User: What chemical problem does this site on small ribosomal subunit protein bS20 from Mycoplasmopsis pose for an antibody Fv?

Model: The site mixes nonpolar helical surface with charged side chains, amides and loop backbone. A binder must cover the greasy parts while giving polar groups partners to replace the water they lose. None of these binders has been made or assayed, so all structures and binding effects are computed.

User: These are the sequences, numbered sequentially along each chain.

Target: MANIKSKVRSIAKMEEFRLRNNAMKTRVRKAIRAAREAVLANDPKAKELIAKAHSIIARAVQKGTFHPNKGARKSSRLDNFVNAQMQKEA

Starting Fv: VH: QVQLVQSGAEVKKPGASVKVSCRASGYTFSGSFIHWVRQAPGQGLEWMGWSFVDLGITNYTQKFQGRVTLTTDTSINTAYMELSRLRPDDTAVYYCARDPRRLLRRKLREPWGQGTLVTVSS VL: QSVLTQPPSASGSPGQSVTISCTGTSNDDIDFDDVSWYQHHPGKAPKLMIYEVSKRASGVPDRFSGSKSGNTASLTVSGLQAEDEADYYCNSKYNNKYGVFGGGTKLTVL

In silico complex, binder last:
């Protein structure tokens, strides 16, 4: 009886965690896309959106959505994209 | 009217540093490139580097690595070129030039600043 | 020495045409799709004449034209006028990273 109720709560907790992780992955993907699009469009908010994307990536790592190595790779790839774009356009 | 106005002429001794300013007006300074070019007496134009305004991204030739610092300040629409450990062969007229982004190509690579003579003499 | 080679001088009489060449070596990584030409009168700032090989900058007369073939870009000035007497520089990017100017050509109007 108590063991069965504990397992039901555990299953519900794991499902809630899975849903939050998927939402965080979507937030990361959207933030990176917004930053990249702002750079390409010469949007005056590009600097702010780049910083926001890095912040959201770091938050995803803190929450356990991504391994720290994956978060670092995503941040590095965003910076490399911006630098390569400016090299190309110069 | 789009303008780039540079700081005045400077005389420096070898080993010193110089910081040339380039104040922009008449256009949106953020989201543009500022290029730096110099011309030594009797020589041609020499490209030094560029800054992309506000994002803090720069590039410059290997010749100037470790000696040149390119910065921008969007609060006063000004770009800076600092050259350290000056030598007599750094004597030149230094120019800044606006360069719109290639992909946006709505504006031409102009204007240039009026030039800043930097003389380095012993 | 620049990786972009220009003749040191060129000349023509009023009303004639002059072509100035700008050649990269085969070992250089020059972007010949993005060549610009600058006019420089002594004591003044350089002025952009041609960009992206053949596009005239704003306010530049149509007697100035640009072209390329292989590793050579060309600036042609037709209907020469006294005011065209200046130094002319080609400019491009090498190694996909660095700006570079040619050595410059002094154009004399005879």
């Amino acid at each position: 009886m108590a063991n069965i109720k504990s397992k039901v709560r555990s299953i519900a907790k794991m499902e809630e965690f899975r849903l939050r992780n998927n939402a965080m992955k979507t937030r990361v993907r959207k933030a990176i896309r917004a930053a990249r699009e702002a750079v390409l469009a010469n949007d005056p908010k590009a600097k702010e959106l780049i910083a926001k994307a890095h912040s959201i990536i770091a938050r995803a790592v803190q929450k356990g959505t991504f391994h720290p190595n994956k978060g670092a790779r995503k941040s590095s790839r965003l910076d490399n994209f911006v630098n390569a774009q400016m090299q190309k356009e110069a | 009217q789009v303008q780039l106005v540079q700081s005045g002429a400077e005389v420096k001794k070898p080993g010193a540093s110089v910081k040339v300013s380039c104040r922009a007006s008449g256009y949106t300074f953020s989201g543009s490139f500022i290029h730096w070019v110099r011309q030594a007496p009797g020589q041609g134009l020499e490209w030094m580097g560029w800054s992309f305004v506000d994002l803090g991204i720069t590039n410059y030739t290997q010749k100037f690595q470790g000696r040149v610092t390119l910065t921008t300040d969007t609060s006063i629409n000004t770009a800076y070129m600092e050259l350290s450990r000056l030598r007599p062969d750094d004597t030149a007229v230094y120019y800044c030039a606006r360069d719109p982004r290639r992909l946006l190509r709505r504006k031409l690579r102009e204007p240039w600043g009026q030039g800043t003579l930097v003389t380095v003499s012993s | 020495q620049s990786v972009l080679t220009q003749p040191p001088s060129a000349s023509g009489s009023p009303g004639q045409s002059v072509t100035i060449s700008c050649t990269g070596t085969s070992n250089d990584d020059i972007d010949f799709d993005d060549v610009s030409w600058y006019q420089h009168h002594p004591g003044k700032a350089p002025k952009l004449m041609i960009y992206e090989v053949s596009k005239r900058a704003s306010g530049v007369p149509d007697r100035f034209s640009g072209s390329k073939s292989g590793n050579t870009a060309s600036l042609t000035v037709s209907g020469l006028q006294a005011e065209d007497e200046a130094d002319y520089y080609c400019n491009s990017k090498y190694n996909n990273k660095y700006g570079v100017f040619g050595g410059g050509t002094k154009l004399t109007v005879l």

What does heavy-chain D54N/I57V with light-chain G99R do?

Model: Predicted affinity increases. Heavy-chain N54 gives up the aspartate's salt bridge to target K47 but still rests against that lysine. Heavy-chain V57 keeps contact with target M86 and adds N83, while light-chain R99 newly grazes target A90. The salt bridge appears dispensable, though no single substitution can take the credit. All three carry forward into the running best.

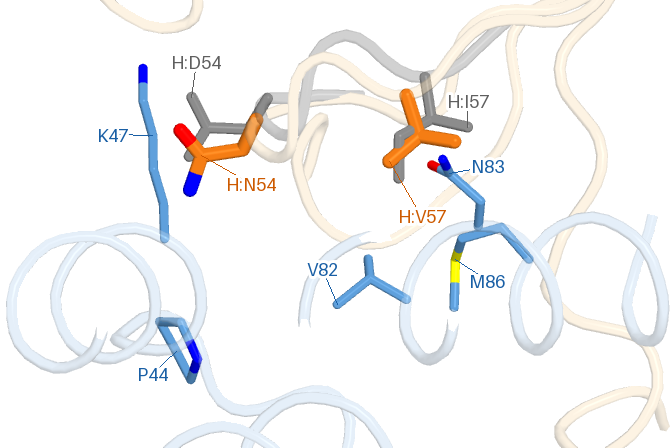
Heavy-chain I57V/D54N near target K47, N83 and M86, with old side chains gray, new ones orange and target residues blue. Throughout, dashed lines are the polar contacts of just the one model drawn; only those that persist from model to model count as bonds in the text.

User: And heavy-chain G31H/P100K/L103N?

Model: Predicted affinity is lower. At heavy-chain 31, glycine's backbone hydrogen bond to target N42 gives way to a histidine contact with P44. The other substitutions lose their contacts with target E89, as does the backbone of heavy-chain R102, and heavy-chain L104 leaves target N42. Loosening around N42 and E89 probably explains the decline.

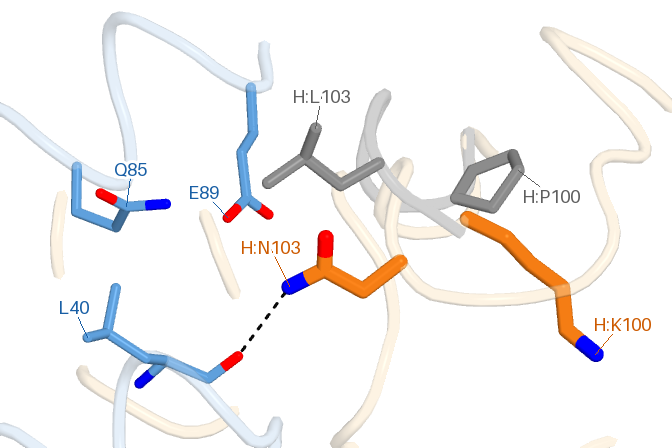
Heavy-chain L103N/P100K with target L40, Q85 and E89.

User: What about heavy-chain F33G/L55W/L104V?

Model: This is expected to reduce affinity greatly, and no reliable placement emerges. In the running best, heavy-chain F33 covers target M86, E89 and A90, heavy-chain L55 meets target A46 and K47, and heavy-chain L104 meets target N42. Removing the aromatic ring plausibly leaves a hollow, though the other substitutions may contribute.

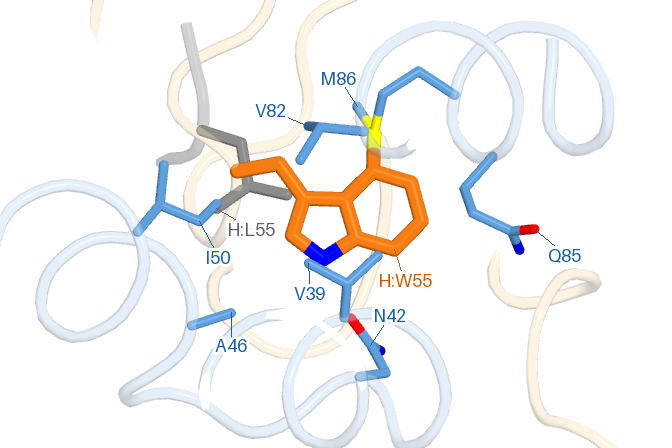
Heavy-chain L55W with target V39, A46, I50 and V82.

User: How does heavy-chain F52P/L55F/L103I fare?

Model: Predicted affinity falls sharply, leaving the binding geometry uncertain. The original side chains touch target M86, A46 and K47, and E89, respectively. Proline might distort the heavy chain's second binding loop, but there are no trustworthy new contacts to confirm that.

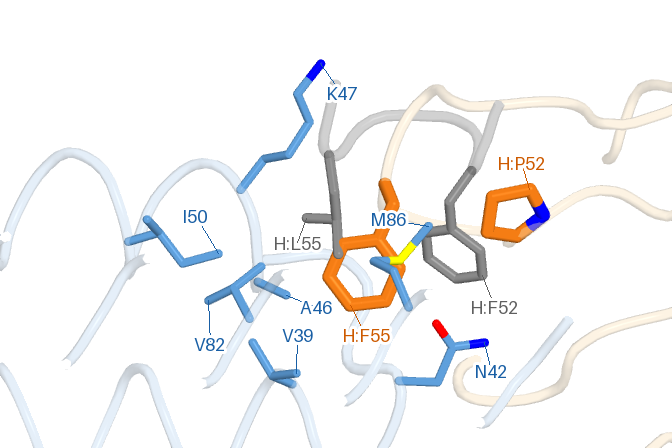
Heavy-chain L55F/F52P with target A46, K47 and M86.

User: What happens with heavy-chain F52E/L55I/K107R and light-chain F32S?

Model: Predicted affinity is higher. Where leucine met target A46 and K47, heavy-chain I55 nestles among target V39, A46, I50 and V82. Its branched hydrocarbon suits this nonpolar patch, a plausible source of the gain, although it is not isolated. Heavy-chain E52 lies against target M86 as phenylalanine did, and neither remaining position holds a lasting contact before or after.

Heavy-chain V57 loses target N83, and heavy-chain R101 and R102 lose some contact with target E89, though the R101 salt bridge survives. All four substitutions join the running best.

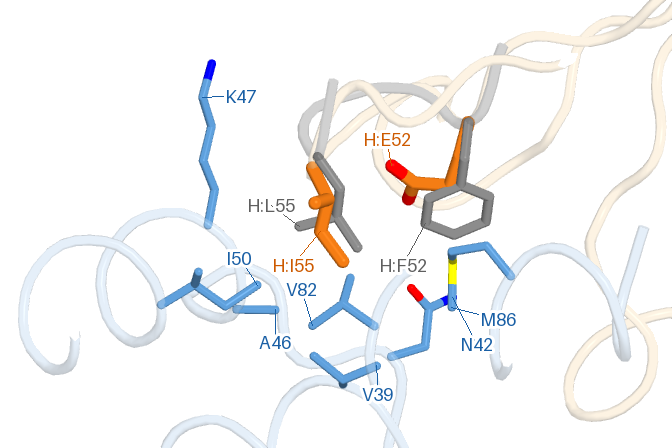
Heavy-chain L55I/F52E with target V39, A46, I50, V82 and M86.

User: And heavy-chain W50L/E52V/D99F/R101M?

Model: Predicted affinity is far lower, with no dependable model of the complex. In the running best, heavy-chain R101 hydrogen-bonds to target N42 and the V39 backbone, and forms a salt bridge with E89. Methionine cannot reproduce that network. Leucine also offers less surface than heavy-chain W50, which spans target M86, Q87 and A90. Either loss could matter, as could the changes beside target M86 and E89 at heavy-chain 52 and 99.

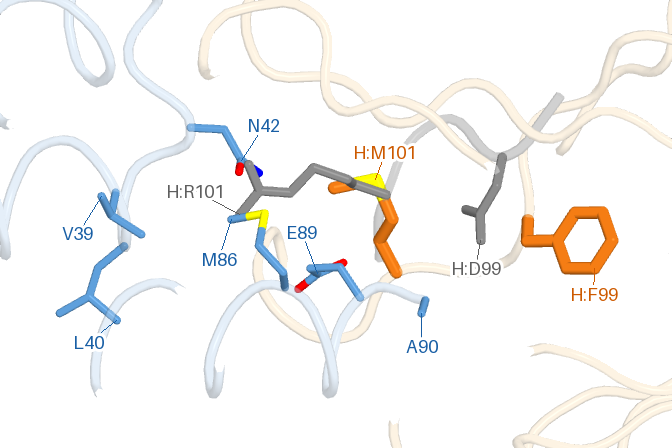
Heavy-chain R101M/D99F with target V39, N42, E89 and A90.

User: What does heavy-chain V57H/R101N/L103F give?

Model: A large decrease in predicted affinity, and no credible docking arrangement. Asparagine can hydrogen-bond, but lacks the reach and charge with which heavy-chain R101 links target V39, N42 and E89. The other substitutions put rings where valine met target M86 and leucine brushed L40, possibly adding crowding.

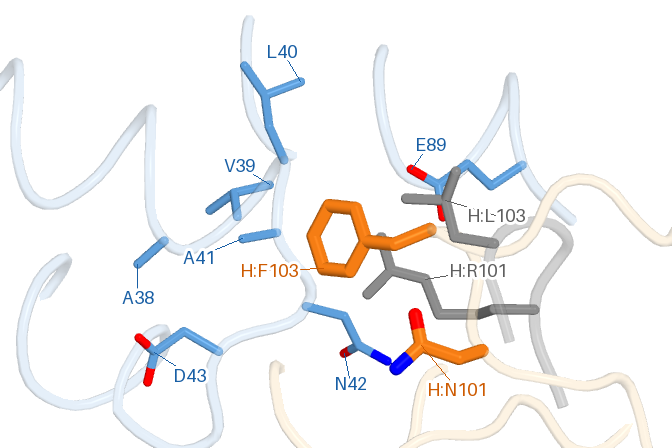
Heavy-chain R101N/L103F overlaid on the earlier design's pose, with target V39, L40, N42 and E89.

User: How about heavy-chain R101S/R102T with light-chain N96Q?

Model: These are expected to reduce affinity substantially. Heavy-chain S101 keeps a hydrogen bond to target N42 but loses V39, M86 and the E89 salt bridge. Heavy-chain T102 drops a faint contact with target E89, while light-chain 96 still skims target Q87. Bonding to N42 alone seems a poor replacement for arginine's network.

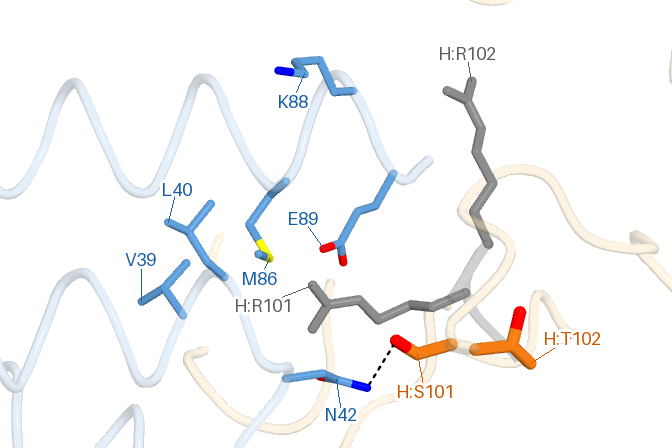
Heavy-chain R101S/R102T with target V39, N42, M86 and E89.

User: And heavy-chain G31P/I55V with light-chain N96D?

Model: Predicted affinity decreases steeply, and the binder shifts position. Heavy-chain P31, which has no backbone NH, loses glycine's bond to target N42. Heavy-chain V55 leaves the nonpolar patch and only grazes target Q87, while light-chain D96 loses its slight contact there. Heavy-chain E52 and R101 gain hydrogen bonds to target Q87 and N83, respectively, but heavy-chain W50 and E52 leave target M86. The new bonds apparently cannot make up for the lost contacts.

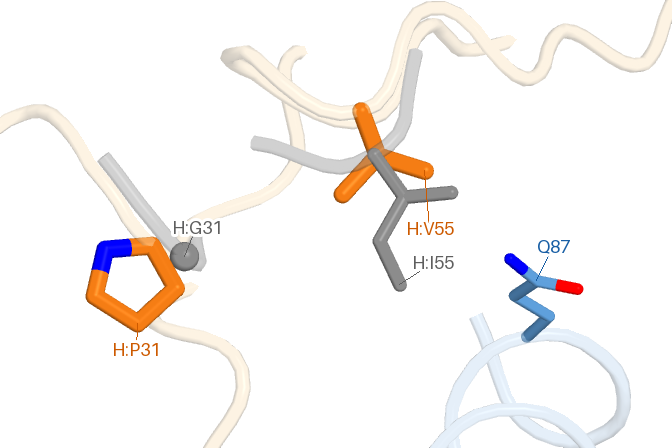
Heavy-chain I55V/G31P near target Q87, with the old binder overlaid on the new pose.

User: What follows from heavy-chain G31I/N54D/R101H?

Model: Much lower predicted affinity, with the complex too uncertain to read. All three original residues bond to one stretch of the target: glycine to N42, asparagine to the D43 and P44 backbone, and arginine to V39 and N42. Aspartate cannot donate hydrogen bonds as asparagine does, and histidine is shorter than arginine and mostly neutral, so that stretch probably loses its partners.

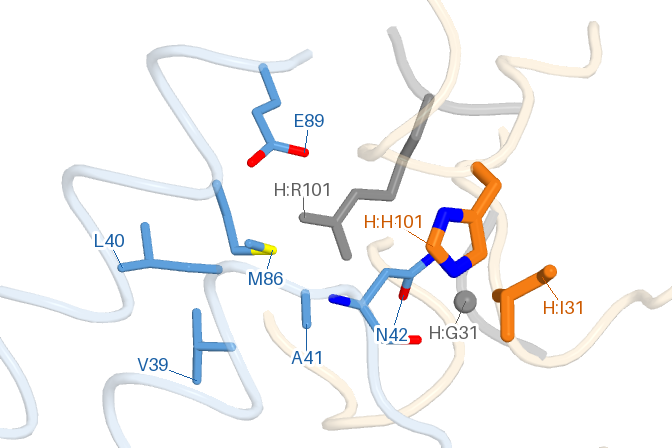
Heavy-chain R101H/G31I overlaid on the earlier design's pose, with target V39, N42 and E89.

User: What about heavy-chain N54G/I55W/R101M?

Model: Predicted affinity drops markedly. Heavy-chain W55 keeps the nonpolar patch and adds target K47 and M86. However, heavy-chain G54 trades bonds to target D43 and P44 for a backbone bond to K47, heavy-chain M101 merely leans on target E89, and heavy-chain G31 releases target N42. Even with new hydrogen bonds from heavy-chain N59 and R102 to target Q87 and V39, broader coverage does not seem to replace the original polar network.

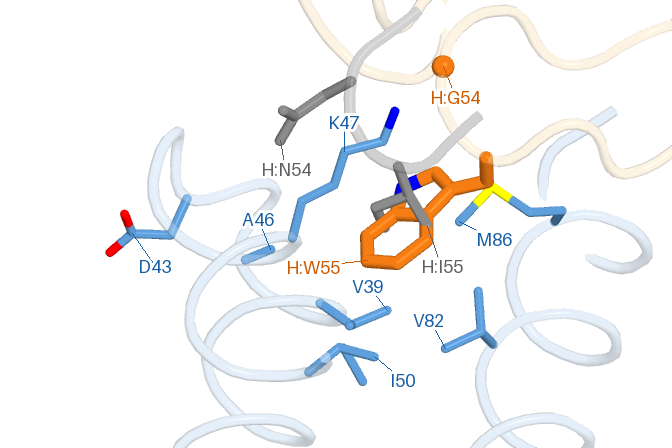
Heavy-chain I55W/N54G with target V39, D43, K47, I50 and V82.

User: And heavy-chain F33Y/N54R/R101Y?

Model: Here predicted affinity is much lower. Heavy-chain Y33 keeps phenylalanine's contacts and adds a hydrogen bond to the target M86 backbone. Heavy-chain R54 touches target P44 without asparagine's bonds, and heavy-chain Y101 touches target N42 and E89 without arginine's bonds or salt bridge. Heavy-chain G31 again releases target N42. These polar losses likely mask any benefit from Y33.

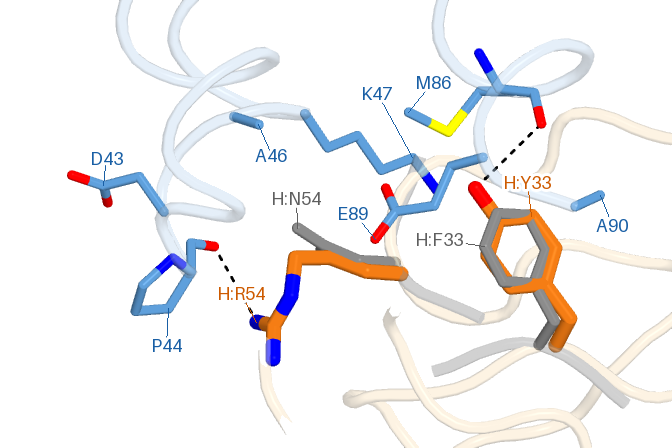
Heavy-chain N54R/F33Y with target D43, P44, M86 and E89.

User: How does heavy-chain I55L/R107K with light-chain V35I/R99M compare?

Model: Predicted affinity decreases. Heavy-chain L55 keeps target A46 and I50 but exchanges V39 and V82 for K47 and M86, suggesting that side-chain shape matters here. Light-chain M99 loses arginine's hydrogen bond to the target A90 backbone, while light-chain 35 stays out of contact. Heavy-chain K107 gains bonds to the backbone of target K88, E89 and A90, apparently without compensating.

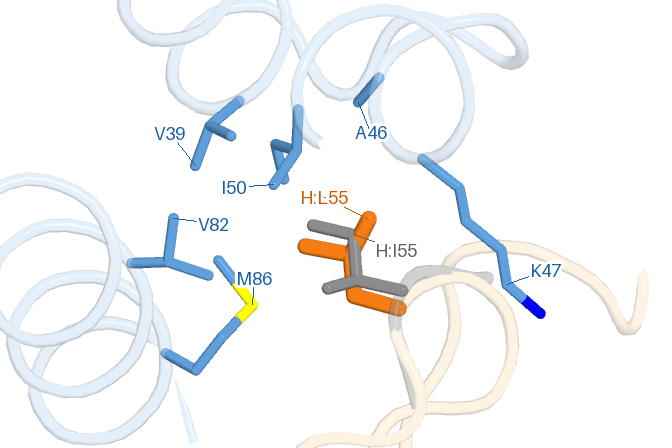
Heavy-chain I55L with target V39, A46, I50, V82 and M86.

User: What does heavy-chain W50N/N59L/R102N do?

Model: It is expected to reduce affinity severely, and the binder finds no convincing position. Heavy-chain N59 and R102 only brush target Q87 and E89, so the likeliest cause is replacing heavy-chain W50. A small amide cannot match its broad ring over target M86, Q87 and A90.

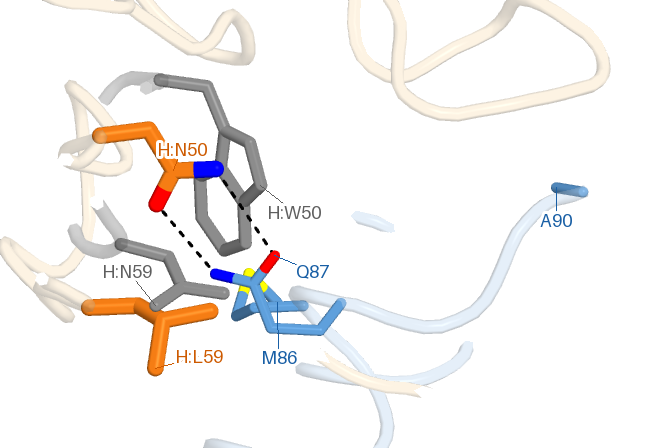
Heavy-chain W50N/N59L with target M86, Q87 and A90.

User: And heavy-chain N54D/V57I/L103A?

Model: Predicted affinity declines considerably. Heavy-chain D54 loses the bonds to target D43 and P44 and only grazes K47, without restoring the starting salt bridge. Heavy-chain I57 moves from target M86 to V82 and N83, and heavy-chain A103 loses a slight contact with target L40. This supports keeping asparagine and valine, without separating their effects.

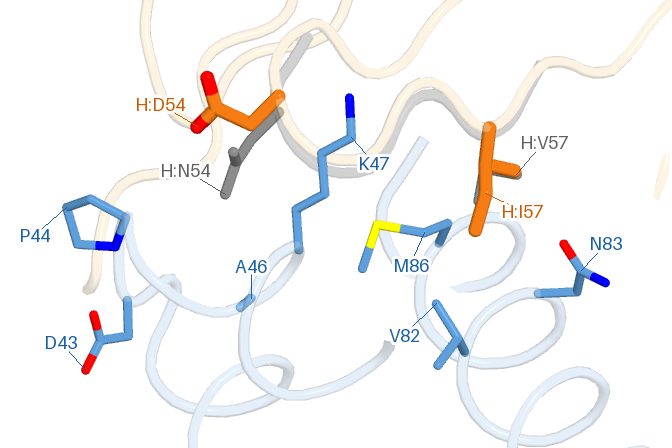
Heavy-chain V57I/N54D with target D43, P44, K47, V82 and M86.

User: What about heavy-chain E52Y/V57I/R107K?

Model: Predicted affinity is far lower. Heavy-chain Y52 keeps target M86 and adds a hydrogen bond to N42, heavy-chain I57 swaps target M86 for V82, and heavy-chain 107 still has no lasting contact. Heavy-chain R101 and R102 also gain contact with target E89. The contacts do not explain so large a decline.

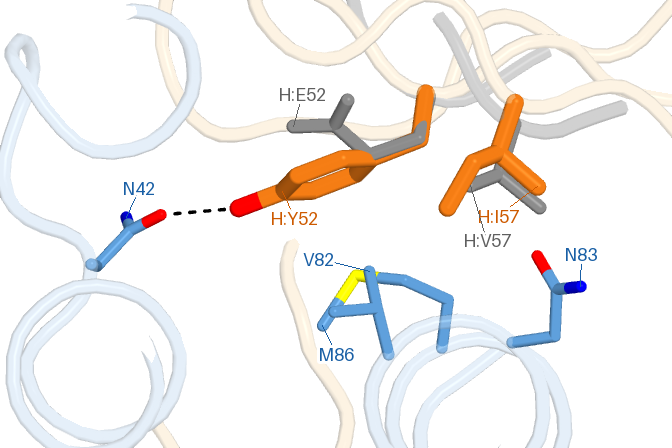
Heavy-chain V57I/E52Y with target N42, V82, N83 and M86.

User: Which design is best overall, and what does this target want?

Model: The best carries heavy-chain F52E/D54N/L55I/I57V/K107R and light-chain F32S/G99R. Its predicted affinity is far higher than the starting design's, with moderate confidence in the modelled interface.

Final Fv: VH: QVQLVQSGAEVKKPGASVKVSCRASGYTFSGSFIHWVRQAPGQGLEWMGWSEVNIGVTNYTQKFQGRVTLTTDTSINTAYMELSRLRPDDTAVYYCARDPRRLLRRRLREPWGQGTLVTVSS VL: QSVLTQPPSASGSPGQSVTISCTGTSNDDIDSDDVSWYQHHPGKAPKLMIYEVSKRASGVPDRFSGSKSGNTASLTVSGLQAEDEADYYCNSKYNNKYRVFGGGTKLTVL

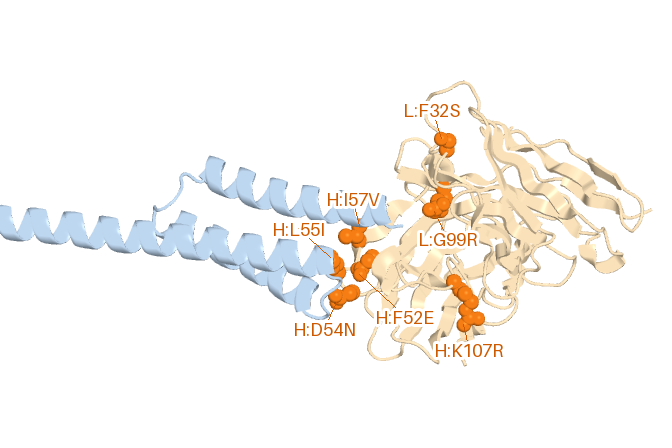
The whole final complex, with the target pale blue, the binder pale orange and side chains that differ from the start as orange spheres.

Model: Because substitutions come in groups, individual preferences remain inferences. The predictions favor a branched nonpolar side chain, heavy-chain I55, against target V39, A46, I50 and V82. They favor aromatic heavy-chain F33 and W50 over target M86 and A90, with heavy-chain E52 and V57 flanking that methionine.

For the polar surface, they favor a long, positive hydrogen-bond donor, heavy-chain R101, linking target V39, N42 and E89. Glycine at heavy-chain 31 bonds to target N42, and a neutral amide at heavy-chain 54 suits the target D43 and P44 backbone. Light-chain K93 and R99 supply donors to the target's C-terminal backbone.

The predictions argue against replacing heavy-chain R101, shrinking those aromatics, adding a side chain at heavy-chain 31, or seeking extra bulk and contacts at the cost of the hydrogen bonds around target N42.